# Reading a minibinder interface on a Hymenobacter DUF2007 protein

How does a binder grip a surface where greasy side chains lie among acidic ones? Leucine and alanine favor being covered, while glutamate and aspartate are costly to bury without a polar partner. The largely helical site on our target, a DUF2007 domain-containing protein from Hymenobacter, poses this problem to a 94-residue minibinder.

Target sequence: MHNDPTANNTQLVRHELQFASEANNEQLVAARELLTEHGFVVDTLAANEAVVTSAHGTDPDWQLIKEAFQQLNWPITHVTTAE

Starting binder: SSKREALREAEELLREAERAAREGGPEAAREITKEFRRTVREYIKASGSKELRRVYLTHAVKVIMARVAGAKNLAEIILKALRSIIAFIKKMPD

Folding the sequences together gives this model.
């Protein structure tokens, strides 16, 4: 078993993003880039659904992320976080 | 972390991106933007500016969307974004 940089005493946090509209393919590609650039691992990304994972203690800047998705014209309506 | 330091670094990276765009096209310019983004994000954090954050995000999204759409003028779009961000930082209060 190889050591993962996040393996020791690090928990992963799952976030489900909800949307009121469906993304087109260009928005999906752009959304993946935005989420990856902000440090998430993208688990699911589809027209009406996104599930991402972050490391515990990284505290995603949801105001910044929501503003980015508004600029993308695919606004997030709700974020559910499971710790 | 100071406005003057952030501008000096950002302006140097803009000159590098301009050179890269001329010699290597949009992909070469895009490689330079990685360091430019790091510099600006550090200053957003240091300054606490919500306004700079919004300007940065507006331009970041424009560049991403242009690249995804296959824009023929992508290098020009990248350089305009960098210039706009620098111009905004110059106008910010100290």
């Amino acid at each position: 078993m190889h050591n993962d940089p996040t393996a020791n005493n690090t928990q992963l946090v799952r976030h489900e993003l909800q949307f009121a509209s469906e993304a087109n393919n260009e928005q999906l590609v752009a959304a993946r880039e935005l989420l990856t650039e902000h440090g998430f691992v993208v688990d699911t990304l589809a027209a009406n659904e996104a599930v991402v994972t972050s490391a515990h203690g990284t505290d995603p800047d949801w105001q910044l992320i929501k503003e980015a998705f508004q600029q993308l014209n695919w606004p997030i309506t709700h974020v559910t976080t499971a710790e | 972390s100071s406005k003057r330091e952030a501008l000096r670094e950002a302006e140097e990276l803009l000159r590098e991106a301009e050179r890269a765009a001329r010699e290597g096209g949009p992909e070469a310019a895009r490689e330079i933007t990685k360091e430019f983004r790091r510099t600006v994000r550090e200053y957003i954090k240091a300054s606490g500016s919500k306004e700079l954050r919004r300007v940065y995000l507006t331009h970041a999204v424009k560049v991403i969307m242009a690249r995804v759409a296959g824009a023929k003028n992508l290098a020009e779009i990248i350089l305009k974004a960098l210039r706009s961000i620098i111009a905004f930082i110059k106008k910010m209060p100290d």

Every structure and every effect on binding here comes from a structure prediction model, so treat them as plausible guesses rather than measurements.

Each candidate edits the binder and is compared with the baseline, the best design so far. The starting binder is the baseline until a candidate outranks it.

## I64K

Binder I64, on helix 3, rests against target A30, E33 and L34. What happens with a lysine here?

Result: Predicted affinity decreases, and the baseline keeps I64. The model cannot place this candidate reliably. Although a glutamate is nearby, burying a charge against alanine and leucine probably costs too much.

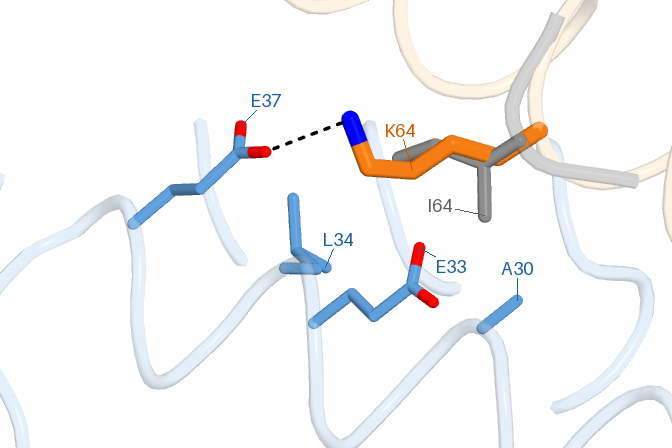
I64K, with the old side chain in gray, the new one in orange, and target A30, E33, L34 and E37 in blue. The close-ups each come from a single predicted structure, whose polar contacts are dashed; the text follows the consensus of the predictions, so the two can differ.

## I64Y

Tyrosine is uncharged and aromatic. How does it compare with binder I64 against target A30, E33 and L34?

Result: Predicted binding is weaker, so I64 stays. No dependable binding arrangement emerges. Together with the lysine, this suggests a spot suited to a compact, nonpolar side chain.

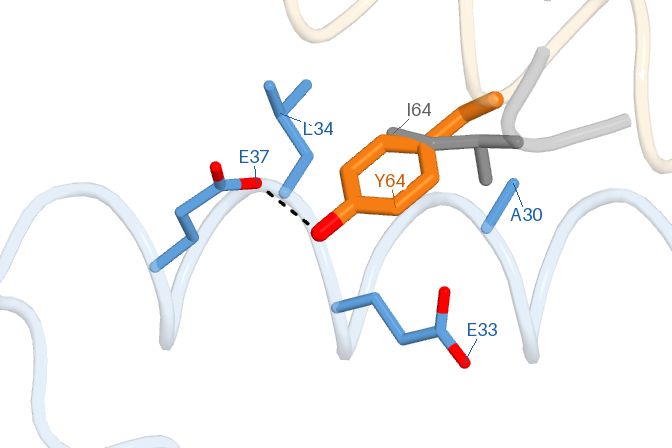
I64Y beside target A30, E33, L34 and E37.

## R67H

Binder R67, on helix 3, forms a salt bridge, a pairing of opposite charges, with target E33. What does a shorter, mostly neutral histidine do?

Result: Predicted affinity is about the same, and the baseline stands. Binder H67 makes no consistent target contact. The bridge apparently adds little, as is common when water competes for both charges.

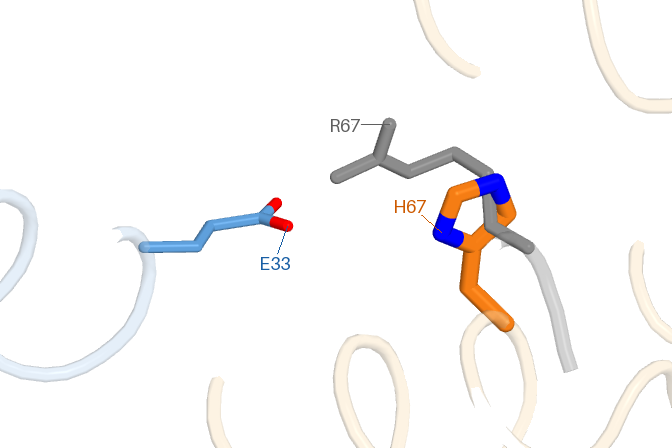
R67H near target E33.

## V68K

Binder V68, on helix 3, lies against target E26. How does lysine, with a charge opposite to glutamate's, fare here?

Result: The edit weakens predicted binding and is dropped. The candidate's placement is uncertain. Valine may serve by covering the carbon portion of the glutamate, a job less suited to a flexible, charged lysine.

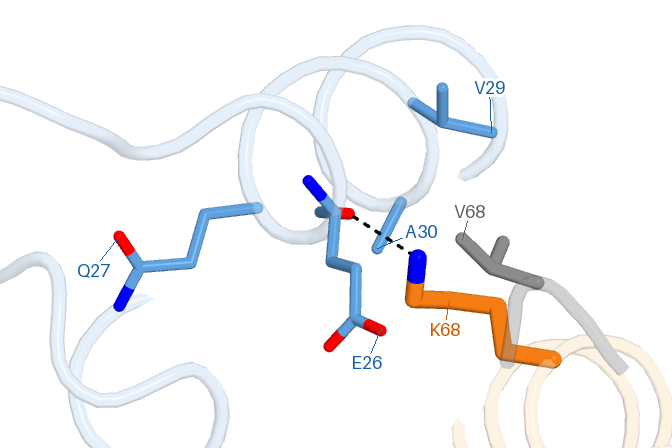
V68K with target E26, Q27, V29 and A30.

## R53S

Binder R53, on helix 3, leans on target L64. What follows from shortening it to serine?

Result: Predicted binding hardly changes, and R53 remains. Binder S53 only grazes target L64, so the arginine's contact seems dispensable in this baseline.

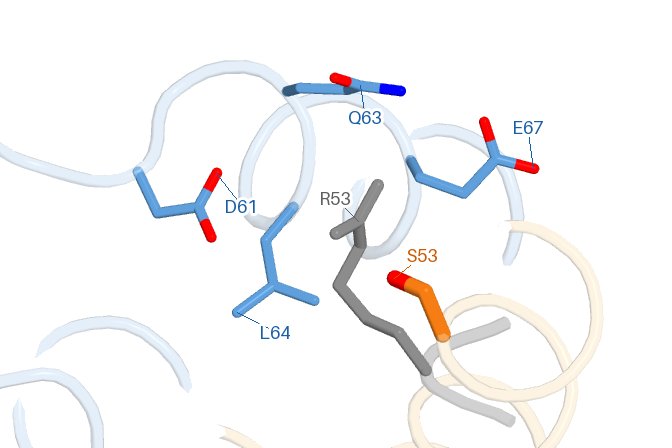
R53S with target D61, Q63, L64 and E67.

## R37N and Y56N

Binder R37, on helix 2, lies against target E37 and forms a salt bridge with it. Binder Y56, on helix 3, just brushes the same glutamate. What if both become asparagine?

Result: Predicted affinity decreases, and neither edit is kept. The model finds no convincing complex. Losing the bridge or the aromatic ring could matter, but this candidate cannot separate the two.

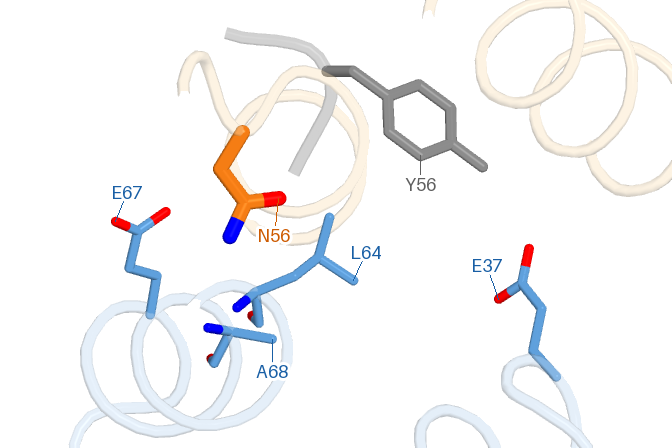
Y56N, with the candidate laid onto the baseline's pose, near target E37, L64, E67 and A68.

## L57K

Binder L57, on helix 3, contacts target H38 and L64. What is the effect of lysine, a carbon chain with a charged tip?

Result: Predicted binding is weaker, leaving the baseline as it is. There is no trustworthy pose to inspect, but a likely cost is stripping water from a charge beside the target's leucine.

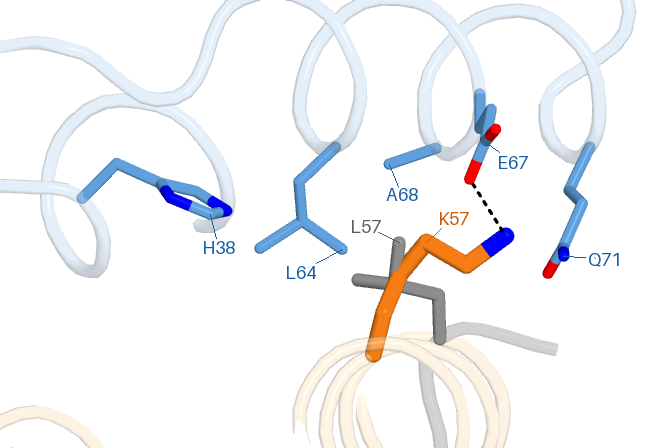
L57K among target H38, L64, E67, A68 and Q71.

## R53F

Binder R53 touches target L64, a hydrophobic residue. How does phenylalanine do in the arginine's place?

Result: Predicted affinity decreases, and the edit is set aside. The binder no longer docks with confidence. Since serine is tolerated, the trouble is probably the rigid, greasy ring among polar neighbors rather than the loss of arginine.

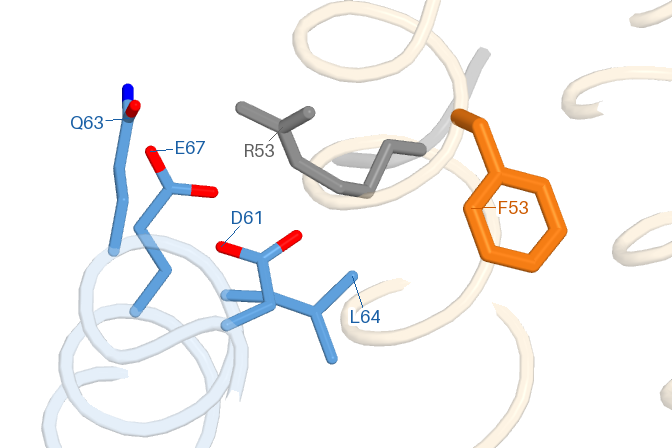
R53F, with the candidate laid onto the baseline's pose, near target D61, Q63, L64 and E67.

## L57Y and V68K

On helix 3, binder L57 meets target H38 and L64, while binder V68 meets target E26. What comes of pairing tyrosine at 57 with lysine at 68?

Result: The pair gives weaker predicted binding and is discarded. How it would sit on the target is unclear. V68K is already unfavorable alone, so we learn little about the tyrosine.

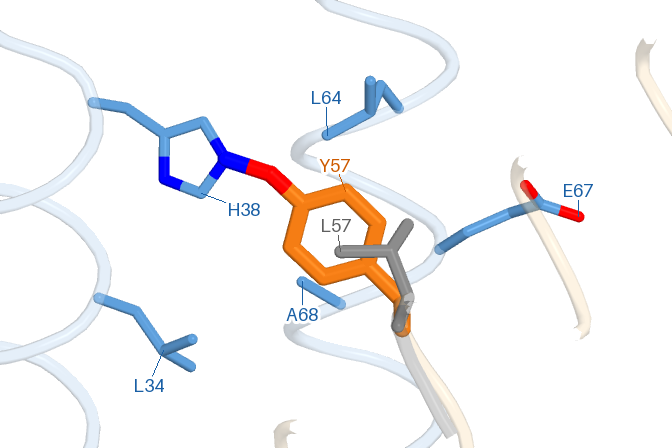
L57Y among target L34, H38, L64, E67 and A68.

## R30Y and A60S

Neither binder R30, on helix 2, nor binder A60, on helix 3, touches the target consistently. What happens when they become tyrosine and serine, respectively?

Result: Predicted affinity increases, and both edits enter the baseline. Binder Y30 lies against target E33 and hydrogen-bonds to it, while binder S60 has no regular target partner. Binder R41 also gains a hydrogen bond to the backbone of target E37. Tyrosine plausibly suits glutamate by offering a ring to its carbons and a hydroxyl to its charged end, though neither edit is tested alone.

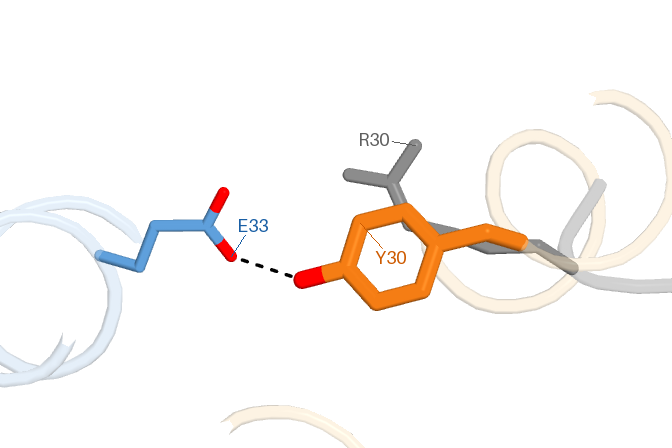
R30Y beside target E33.

## R37A

In the new baseline, binder R37 still forms a salt bridge with target E37. What does cutting it back to alanine do?

Result: Predicted affinity holds roughly level, and the baseline retains R37. Binder A37 scarcely reaches the glutamate, so this bridge also looks optional. That casts some suspicion on Y56N in the earlier pair, although both the baseline and the replacement at 37 differ.

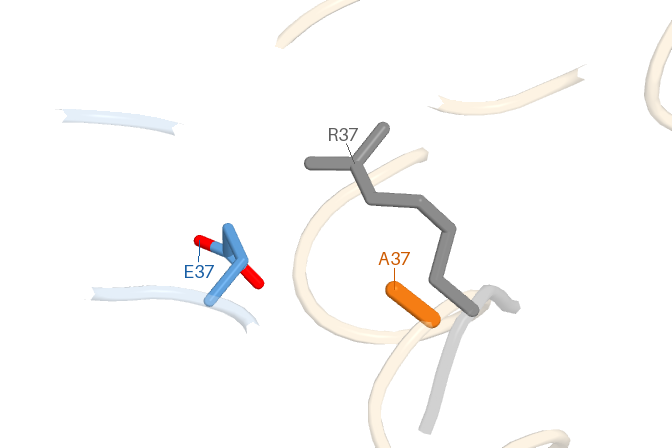
R37A beside target E37.

## T58I

Binder T58, on helix 3, makes only glancing contact with target Q71. How does isoleucine, similarly branched but larger and nonpolar, compare?

Result: Predicted binding is much stronger, and I58 joins the baseline. It still only skims target Q71. Elsewhere, binder V61 gains packing against target L72 and binder R37 against target E37, while binder R41 loses its bond to the target backbone. The local contact does not explain so large a gain; a subtle reseating of the helices may contribute.

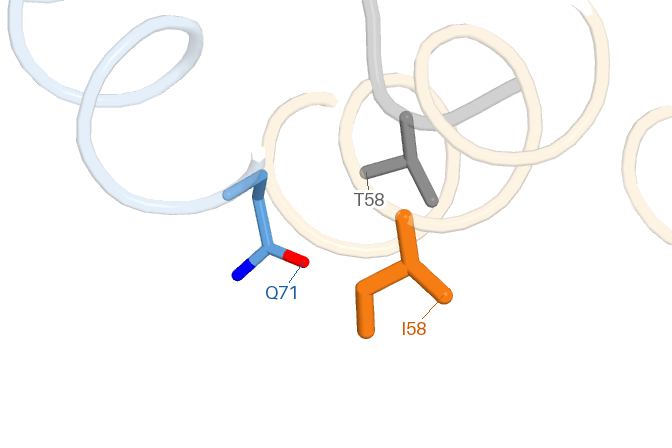
T58I beside target Q71.

## Y30I and M65L

Binder Y30 covers and hydrogen-bonds to target E33, and binder M65, on helix 3, touches target L72. What do isoleucine at 30 and leucine at 65 do together?

Result: Predicted affinity decreases sharply, and both edits are dropped. Binder I30 has no stable target contact, while binder L65 still meets target L72. The binder shifts: its Y56 gains a hydrogen bond to target E37, but its R53 loses a salt bridge to target E67 and its L57 loses packing there. Removing the tyrosine is a plausible cause, but leucine's branched shape could also matter.

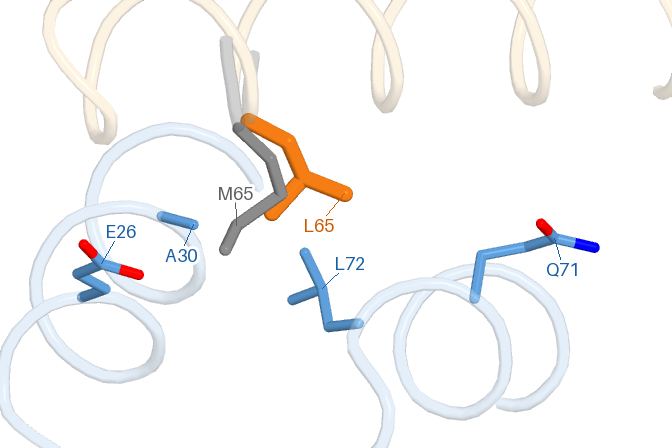
M65L with target E26, A30, Q71 and L72.

## L57A

Binder L57 now sits against target L64, E67 and A68. What happens when it shrinks to alanine?

Result: Predicted affinity increases greatly, and A57 is carried forward. Of those partners, it keeps only E67. Binder I58 now presses on target Q71, and binder V61 on target L34. Binder R53 moves its salt bridge from target E67 to D61, and binder R37 loses packing against target E37. A small, helix-friendly residue probably lets helix 3 settle in a way that leucine, lysine and tyrosine do not.

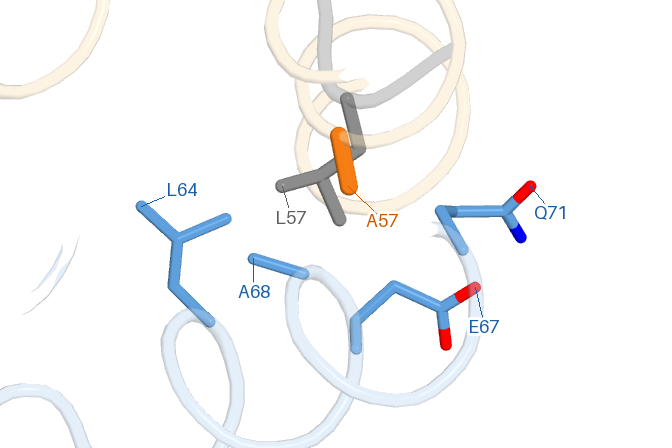
L57A with target L64, E67, A68 and Q71.

## I58S

With A57 in place, binder I58 rests on target Q71. What does a small, polar serine do here?

Result: Predicted binding is essentially unchanged, so I58 stays. Binder S58 still contacts target Q71, and binder K45 gains a hydrogen bond to the backbone of target D59. Binder R53 trades its bridge with target D61 for packing against target E67. Isoleucine's earlier advantage may depend on having leucine next door.

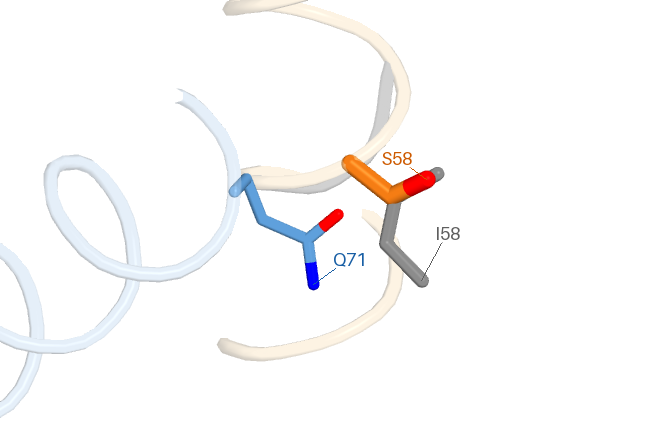
I58S beside target Q71.

## R41M

Binder R41 lies against target E37 and L64, and forms both a salt bridge and a backbone hydrogen bond with that glutamate. How does methionine, long but uncharged, compare?

Result: Predicted binding is weaker, and R41 is retained. Binder M41 touches target H38 and L64 but makes neither polar link. Binder Y30 and R37 gain hydrogen bonds to target E37, with R37 also packing there and giving up a bridge to target E33. These adjustments apparently cannot replace the charge and hydrogen bonding at position 41.

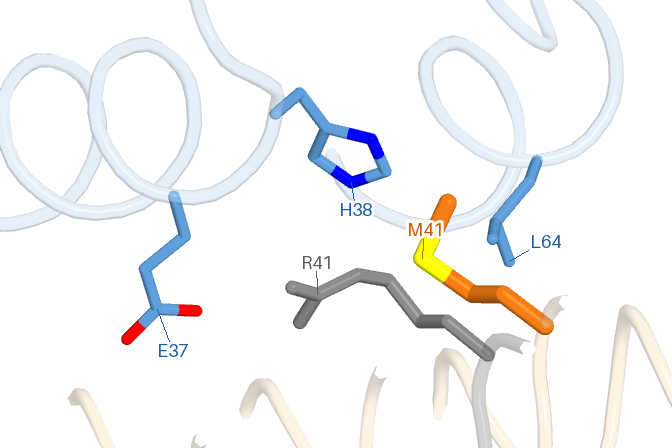
R41M with target E37, H38 and L64.

## I58T

Binder I58 still rests on target Q71. What happens if the original threonine returns?

Result: Predicted affinity stays about the same, and the baseline keeps I58. Binder T58 hydrogen-bonds to target Q71, which may offset the lost packing. A swap that matters greatly beside binder L57 matters little beside A57, suggesting that the two positions are coupled.

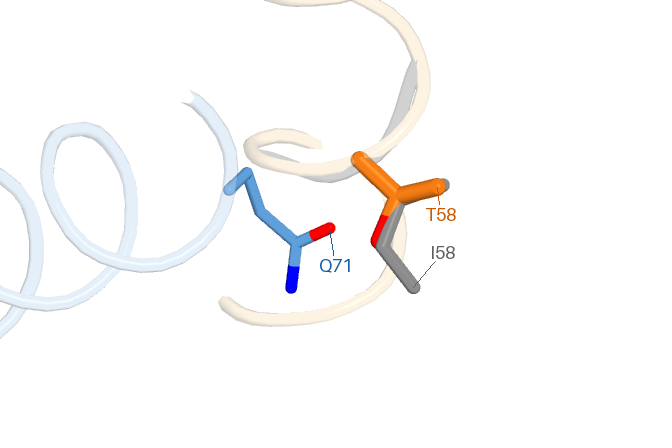
I58T beside target Q71.

## The best design

The best design overall carries R30Y, L57A, T58I and A60S, and its predicted binding is far stronger than the starting binder's. The model is confident about its interface.

Final sequence: SSKREALREAEELLREAERAAREGGPEAAYEITKEFRRTVREYIKASGSKELRRVYAIHSVKVIMARVAGAKNLAEIILKALRSIIAFIKKMPD

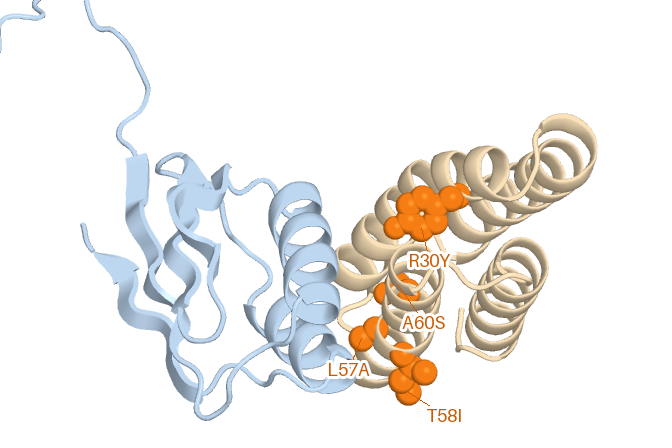
The whole final complex, with the target in pale blue, the binder in pale orange and side chains that differ from the start as orange spheres.

## What this target wants from a binder

The predictions favor a nonpolar face on helix 3, where binder V61, I64, M65 and V68 cover a target patch that includes V29, A30, L34, A68 and L72. Compact hydrophobic side chains suit binder positions 64 and 68, while the case for 61 and 65 rests mainly on contacts. Binder position 57 does best with a small alanine, and with that in place, 58 accepts isoleucine, serine or threonine.

Along the acidic edge, the predictions favor side chains that combine packing with hydrogen bonding: binder R41 at target E37 and probably binder Y30 at target E33, though the tyrosine is only ever changed alongside another residue. The salt bridges from binder R37 and R67 appear dispensable where tested.

The binder edits to avoid, by these predictions, are lysine at 57, 64 or 68, phenylalanine at 53, tyrosine at 64 and methionine at 41, along with the pairs R37N with Y56N and Y30I with M65L. Acidic as this target is, positive charge seems to belong at the rim of the interface, leaving the center snug and nonpolar.